Designing a minibinder against a BrnT family toxin

This site poses a mixed chemical problem. The target, a BrnT family toxin from the Terrabacteria group, presents strands rich in hydrophobic side chains, bordered by helices and loops with many arginines and lysines. A binder has to cover the oily surface while accommodating the charges around it. All structures and binding effects described here are computed; none has been measured.

Target sequence: MMLIKSIRWTVDREAHIARHNLLPDEVEEAIFSDQQGKTFFVSQARRNKEEKVYAYLGRTGGGRYIKFIYIYEGYGVAFPVMALDMSKTERRIYHGK

Starting binder, 91 residues: MKSYQEILDELTDGDRRAVESILKEKGVDPRELFPDDKEIHALVNEMIRLTKLADKSKDVKEAEKLMERYYLVFGDFMNLVDKRLDEIAAQ

Predicted structure:
Amino acid sequence: MMLIKSIRWTVDREAHIARHNLLPDEVEEAIFSDQQGKTFFVSQARRNKEEKVYAYLGRTGGGRYIKFIYIYEGYGVAFPVMALDMSKTERRIYHGK
Amino acid sequence: MKSYQEILDELTDGDRRAVESILKEKGVDPRELFPDDKEIHALVNEMIRLTKLADKSKDVKEAEKLMERYYLVFGDFMNLVDKRLDEIAAQ
């Protein structure tokens, strides 16, 4: 599993996830504080084939189930594509049940 | 063939919001964009099919494999939508 060390937020990416009532702090909590998170490969990034897109399933300390889609830019850096609540199926997969 | 809006209505709330979010990021109303695009509809239909199969599976490893395939199709969908938006912008 790839280790994410930081998320490269921009104003537009923060505004984008706010449409799903999500804050950067919640996404960072789900990524950096959840030991049970799961990652799935999505695609190569369209504009740079050496960068890959992943879906991460994780939870905040308050128990919120978050799906985070990001481009891995290398060196532990994730660039946000979107963040939203997990579906019922994704929550089941997260728990392994 | 189902319209794009009918397909969006059948997705889970999270998946529908993800699709709509991609379209709104490019500055277009998702309800008015690509209503007859057969390639986009095929990808969304496959995402729906895979999600329903994963929901019905009692074997978590099978459900995980189905969702691995779902995320690959979702990636193809995102890339195709971006391609279509680039084509519109070039007109």

Each variant is compared with the template, meaning the best design so far. Substitutions are always in the binder, and the residues they are said to contact are the target's.

1. What happens with valine in place of both Glu68 and Asp82? Result: a predicted loss. These residues of the binder's third helix rest against the target's Phe40 and Arg46 respectively, and the valines do too. Removing negative charge near an arginine is a plausible cost, though either substitution could be responsible.

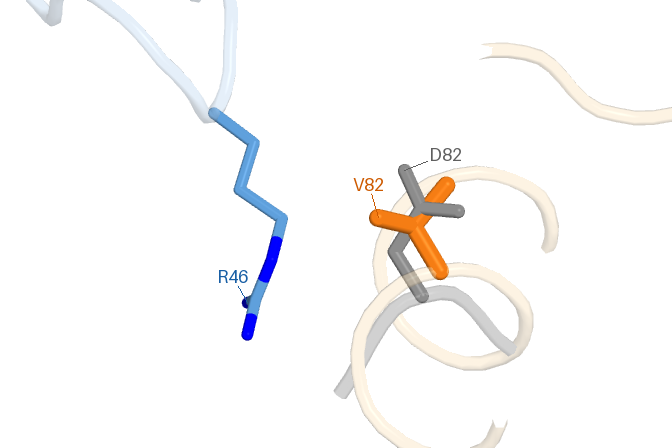
Valine in place of Asp82 beside the target's Arg46, with the old side chain gray, the new one orange and target residues blue. Dashes in these pictures mark polar contacts in a single prediction; the description keeps to bonds found in a majority of the models.

2. How does the binder fare with leucine in place of Ala18 and glutamate in place of Asp82? Result: no appreciable predicted change. Loop position 18 trades one hydrophobic partner, the target's Leu84, for another, Met82. Glu82 keeps the negative charge but only grazes Arg46 and Arg47.

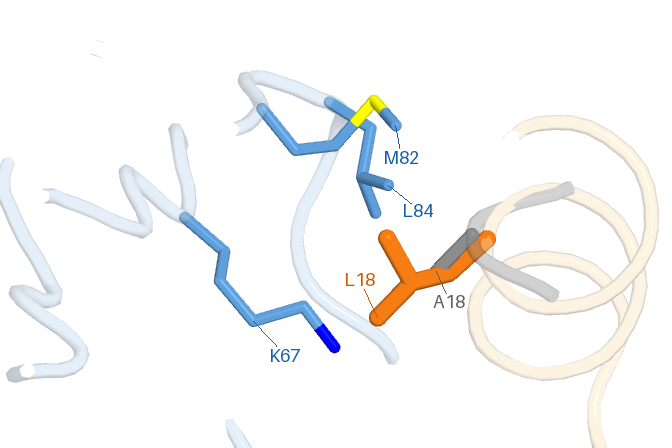
Leucine in place of Ala18, with the target's Lys67, Met82 and Leu84.

3. What about methionine in place of Ser57 and arginine in place of Lys83? Result: predicted binding stays about level. Loop position 57 hydrogen-bonds to the target's Arg92 through the backbone, an interaction that survives the new side chain. Position 83, in the third helix, remains positive and only brushes Arg46.

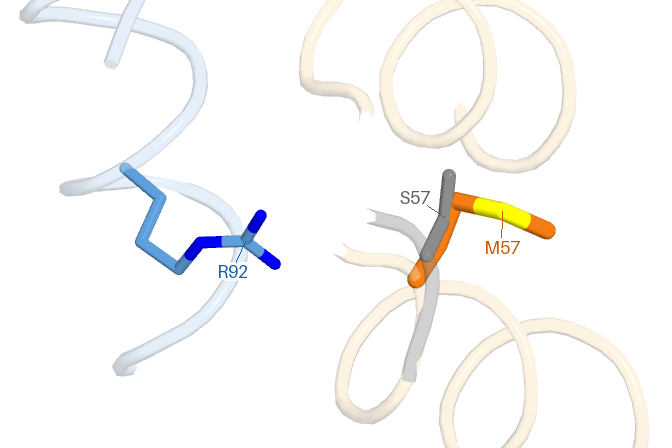
Methionine in place of Ser57, with the target's Arg92.

4. What follows from glutamate in place of Ala63 and leucine in place of Tyr71? Result: a large predicted loss, with no reliable bound arrangement. In the template's third helix, Tyr71 lies against the target's Phe40, Ala55 and Glu90 and hydrogen-bonds to Glu90, while Ala63 skims Arg92 and Ile93. Leucine may fill the ring's space poorly, or glutamate may sit badly near Ile93; the pair cannot be separated.

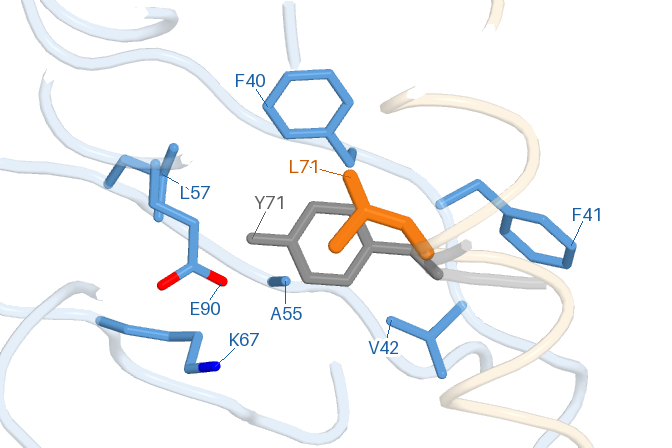
Leucine in place of Tyr71, laid onto the template's pose, near target residues including Phe40, Ala55 and Glu90.

5. What is the effect of asparagine in place of Gly14 and valine in place of Ala63? Result: essentially no predicted change. Gly14, in the first helix, hardly reaches the target's Leu84, whereas asparagine hydrogen-bonds to the backbone of Asp85 and Met86. Val63 settles against Ile93, but the binder's Glu64 loses that partner, so the new contacts may partly replace old ones.

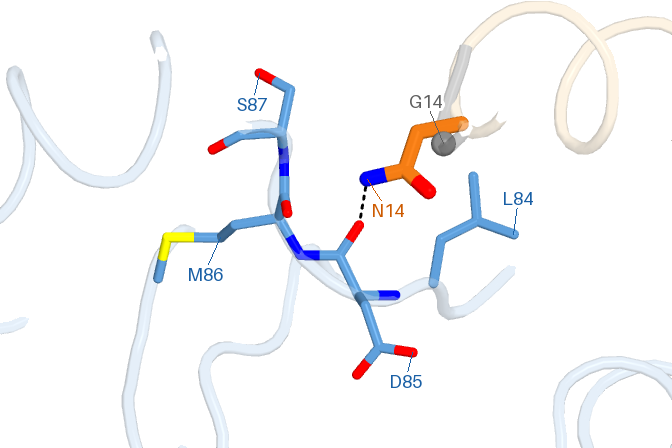
Asparagine in place of Gly14, with the target's Leu84, Asp85, Met86 and Ser87.

6. What happens with leucine in place of Ala63 and proline in place of Asp86? Result: the variant shows a predicted loss. Leu63 makes fuller contact with the target's Arg92 and Ile93, but position 86 gives up its salt bridges to Arg46 and Arg47. Proline also tends to disrupt helices, making it the likelier culprit, though leucine is not cleared.

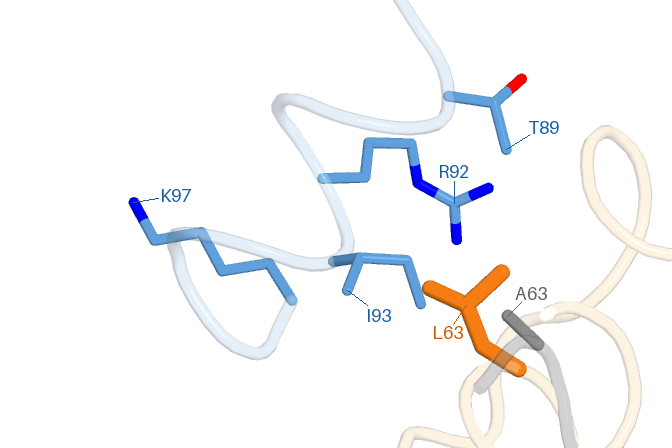
Leucine in place of Ala63, with the target's Thr89, Arg92, Ile93 and Lys97.

7. How about alanine in place of Thr12 and glutamate in place of Lys83? Result: the prediction hardly moves. Position 12, in the first helix, loses a faint contact with the target's Ser87. Glu83 has a suitable charge for Arg46 but, like the lysine, scarcely reaches it. Elsewhere, salt bridges to the target's Arg13 and Arg19 rearrange without net benefit.

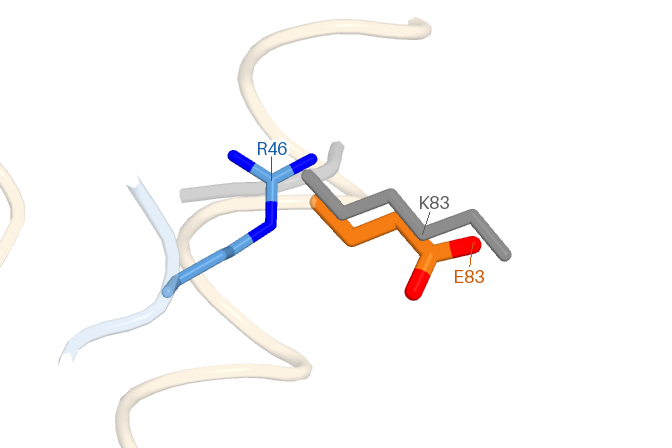
Glutamate in place of Lys83, with the target's Arg46.

8. What comes of aspartate in place of both Ala63 and Asn79? Result: a predicted loss. Asp63 forms a salt bridge with the target's Arg92 and rests on Ile93. Further along the third helix, position 79 goes from leaning on Arg46 to only skimming it, Ser43 and Gln44. The binder shifts as a whole, suggesting that the new charge pair comes at the expense of overall fit.

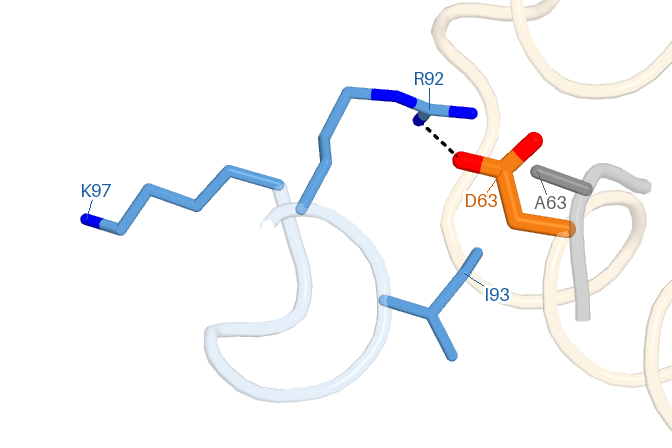
Aspartate in place of Ala63, with the target's Arg92, Ile93 and Lys97.

9. What do glutamate in place of Arg17 and phenylalanine in place of Tyr71 do? Result: neither a predicted gain nor a loss. Position 17, in the first helix, loosens its contact with the target's His20. Phe71 cannot hydrogen-bond to Glu90, but it stays on Phe40 and Ala55 and also meets Val42 and Lys67. The ring therefore seems more important than the hydroxyl.

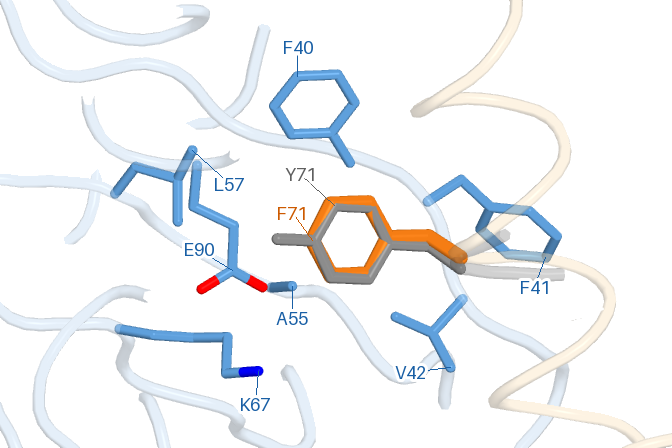
Phenylalanine in place of Tyr71, among target residues including Phe40, Val42, Ala55, Lys67 and Glu90.

10. What happens with glutamate in place of Asp55 and aspartate in place of Lys83? Result: predicted binding is much the same. Position 55, in the second helix, loses its hydrogen bond to the target's Thr89. Asp83 gains a salt bridge to Arg46, while the binder's Asn79 slips off that arginine. These changes may offset one another.

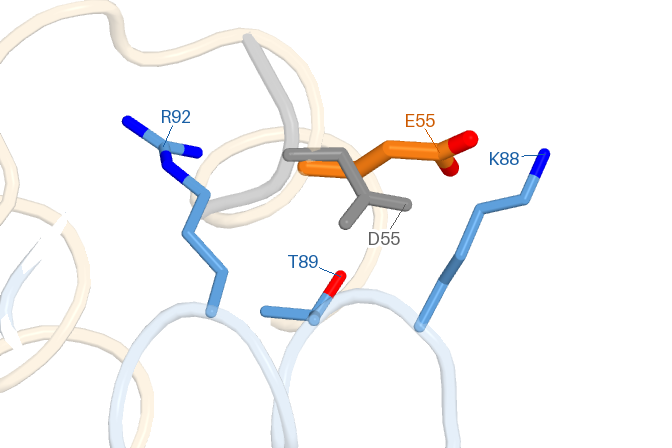
Glutamate in place of Asp55, with the target's Lys88, Thr89 and Arg92.

11. What about glutamate in place of Arg17 with aspartate in place of Thr51? Result: again, little predicted difference. Glu17 leaves the target's His20 and just grazes Met82. Position 51, in the second helix, stays at the fringe of Thr89. The binder's Asp55 picks up a salt bridge to Lys88, to no evident advantage.

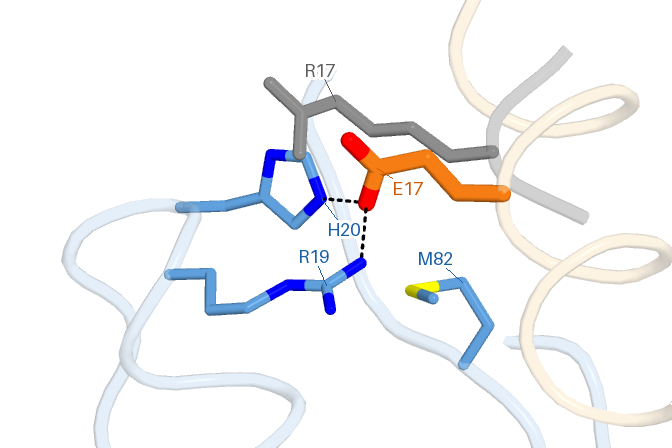
Glutamate in place of Arg17, with the target's Arg19, His20 and Met82, the old binder laid onto the new pose.

12. What follows from aspartate in place of Val19 and glutamate in place of Asp82? Result: a predicted gain, and this variant becomes the template. Loop position 19 has no stable partner before or after, and Glu82 rests on the target's Arg46 as aspartate did, so direct contacts do not explain the gain. The binder's first helix, however, forms new interactions: Asp9 pairs with the target's Arg13 and leans on His16, and Asp13 pairs with Arg19. Since Glu82 brought no gain alongside Leu18, Asp19 may be acting indirectly, but it is never tested alone.

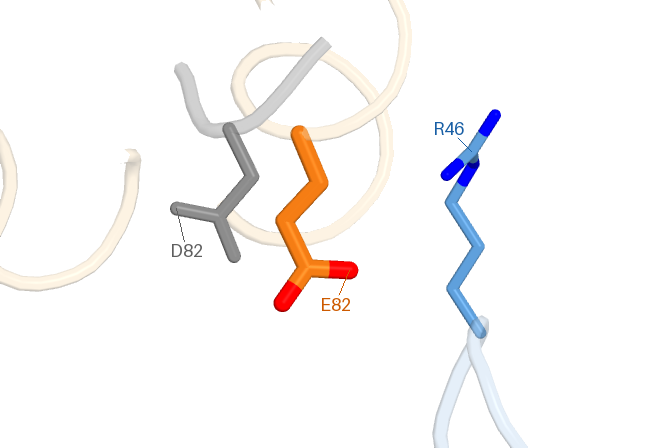
Glutamate in place of Asp82, with the target's Arg46.

13. How does the template respond to phenylalanine in place of Tyr4 and aspartate in place of Gln5? Result: no clear predicted change. In the first helix, position 4 loses a faint contact with the target's Arg47. Asp5 lies on His16 and forms a salt bridge with Arg13, but also approaches the like-charged Asp12. The binder's Asp9 and Asp13 lose their salt bridges, so this looks like an exchange of partners.

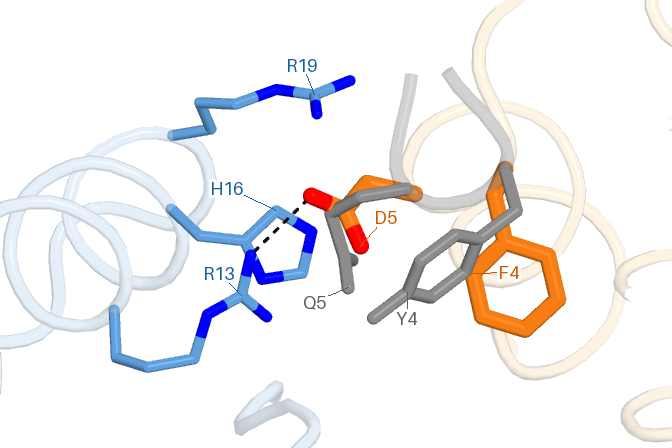
Aspartate in place of Gln5 and phenylalanine in place of Tyr4, with the target's Arg13, His16 and Arg19, the old binder laid onto the new pose.

14. What is the effect of methionine in place of Asp15 and glycine in place of Arg16? Result: a predicted gain, so both substitutions join the template. Position 15 has no lasting contact in either design. Arg16 only brushes the target's His20 and Leu84, whereas Gly16 makes a backbone hydrogen bond to Lys67. The binder's Ala18 and Asp19 now reach Ser87, and its Asp13 rests on His20. Removing a long positive side chain may let the end of the first helix settle against this basic surface, though methionine could also contribute.

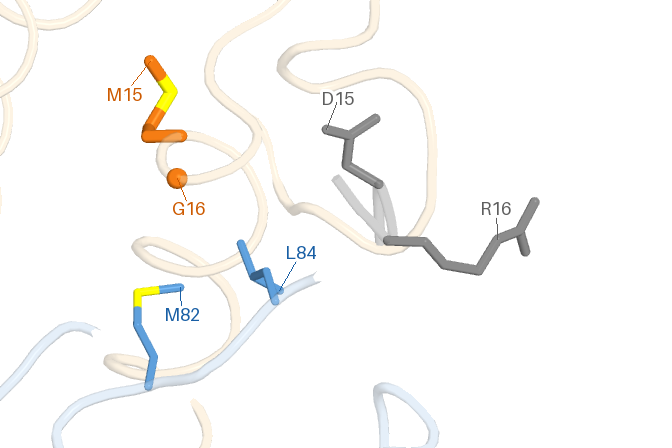
Glycine in place of Arg16 and methionine in place of Asp15, with the target's Met82 and Leu84, the old binder laid onto the new pose.

15. What about isoleucine in place of Thr12 and methionine in place of Ala54? Result: the prediction is roughly unchanged. Position 12 goes from grazing the target's Met82 to nestling against Val81. Position 54, in the second helix, goes from skimming Thr89 and Arg92 to a backbone hydrogen bond with Arg92. Lost hydrogen bonds to Arg47 and Ser87 may cancel these additions.

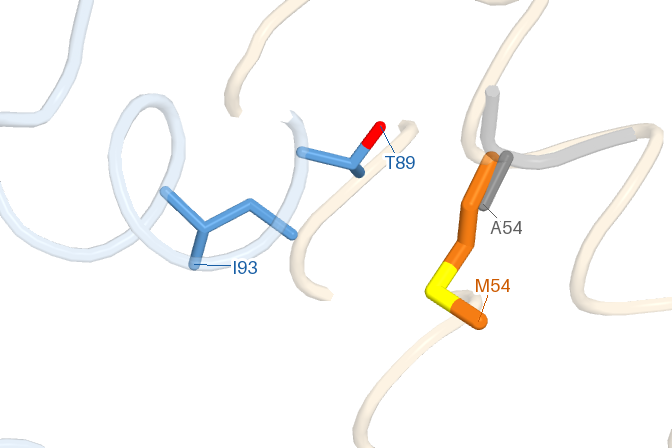
Methionine in place of Ala54, with the target's Thr89 and Ile93.

16. What happens with glutamine in place of Ala54 and tryptophan in place of Glu82? Result: this pair brings a predicted loss. Gln54 makes the same backbone bond to the target's Arg92 as methionine did. In the current template, Glu82 forms salt bridges with Arg46 and Arg47; tryptophan merely lies against Arg46. Losing the charge is the likely cause, consistent with the Val82 variant.

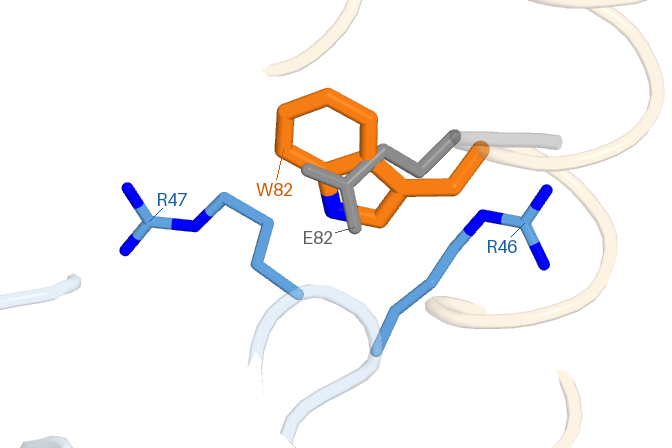
Tryptophan in place of Glu82, with the target's Arg46 and Arg47.

17. What comes of leucine in place of Ala54 and glutamate in place of Gly75? Result: a large predicted loss. Leu54 rests on the target's Thr89 and bonds to Arg92 through the backbone. Gly75, in the third helix, lies just off Val42 and Ser43, and glutamate there gains a salt bridge to Arg46. The contacts do not explain so steep a drop. Since position 54 tolerates methionine, one inference is that position 75 has little room for a side chain.

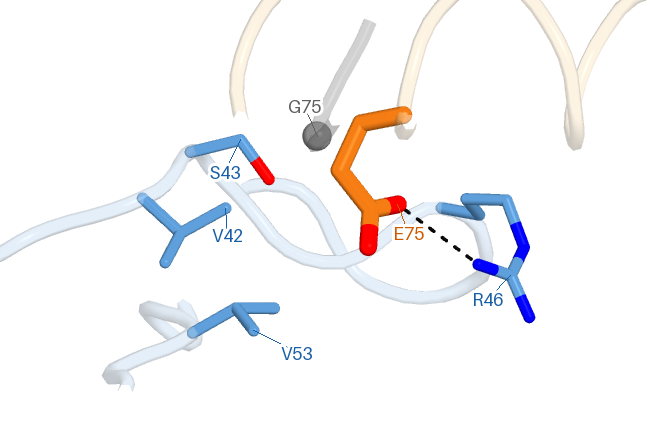
Glutamate in place of Gly75, with the target's Val42, Ser43, Arg46 and Val53.

18. What do alanine in place of Asp55 and glutamate in place of Ser57 do? Result: predicted binding holds about steady. Ala55 gives up the hydrogen bond to the target's Thr89, while Glu57 keeps the backbone bond to Arg92. Neither original side chain appears essential.

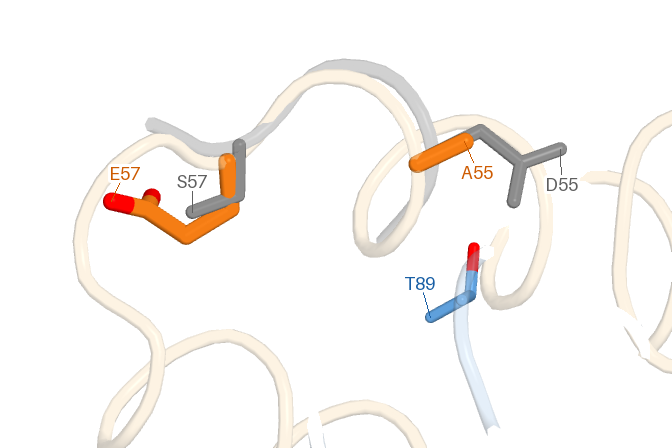
Alanine in place of Asp55 and glutamate in place of Ser57, with the target's Thr89.

The best design is variant 14, which carries Met15, Gly16, Asp19 and Glu82. It shows a large predicted gain over the start, and its interface is modelled with confidence.

Final sequence: MKSYQEILDELTDGMGRADESILKEKGVDPRELFPDDKEIHALVNEMIRLTKLADKSKDVKEAEKLMERYYLVFGDFMNLVEKRLDEIAAQ

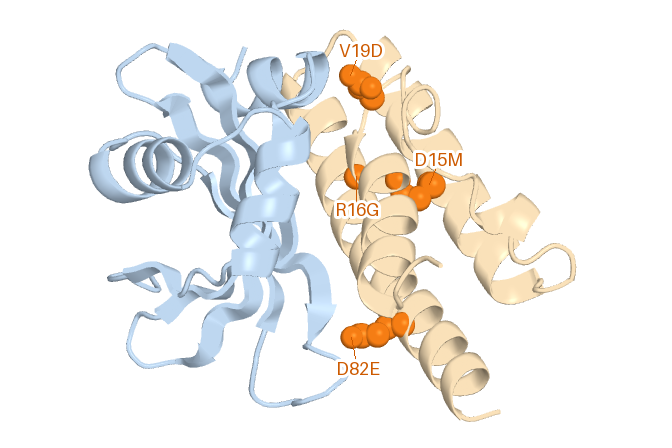
The final complex, with the target pale blue, the binder pale orange and side chains that differ from the start as orange spheres.

What does this target want? The predictions favor a third helix that covers its hydrophobic surface: an aromatic ring at binder position 71 against Phe40 and Ala55, with Met67 on Ile93, Leu72 on Phe41 and Phe74 on Ile69 and Met82. Of these binder positions, only 71 is varied. They also favor acids at binder positions 82 and 86, facing the target's Arg46 and Arg47.

In the first helix, the favored arrangement has Asp9 and Asp13 facing the target's Arg13, His16 and His20, and Gly16 bonding through the backbone to Lys67, with Met15 and Asp19 nearby. Binder positions 55, 57 and 83 accept varied side chains.

Bearing in mind that every substitution is tested in a pair, the predictions argue against leucine at 71, uncharged residues at 82, proline at 86, glutamate at 75, aspartate at 79, and acids at 63, where alanine or valine serves. An added salt bridge is no guarantee of a predicted gain if the surrounding fit suffers.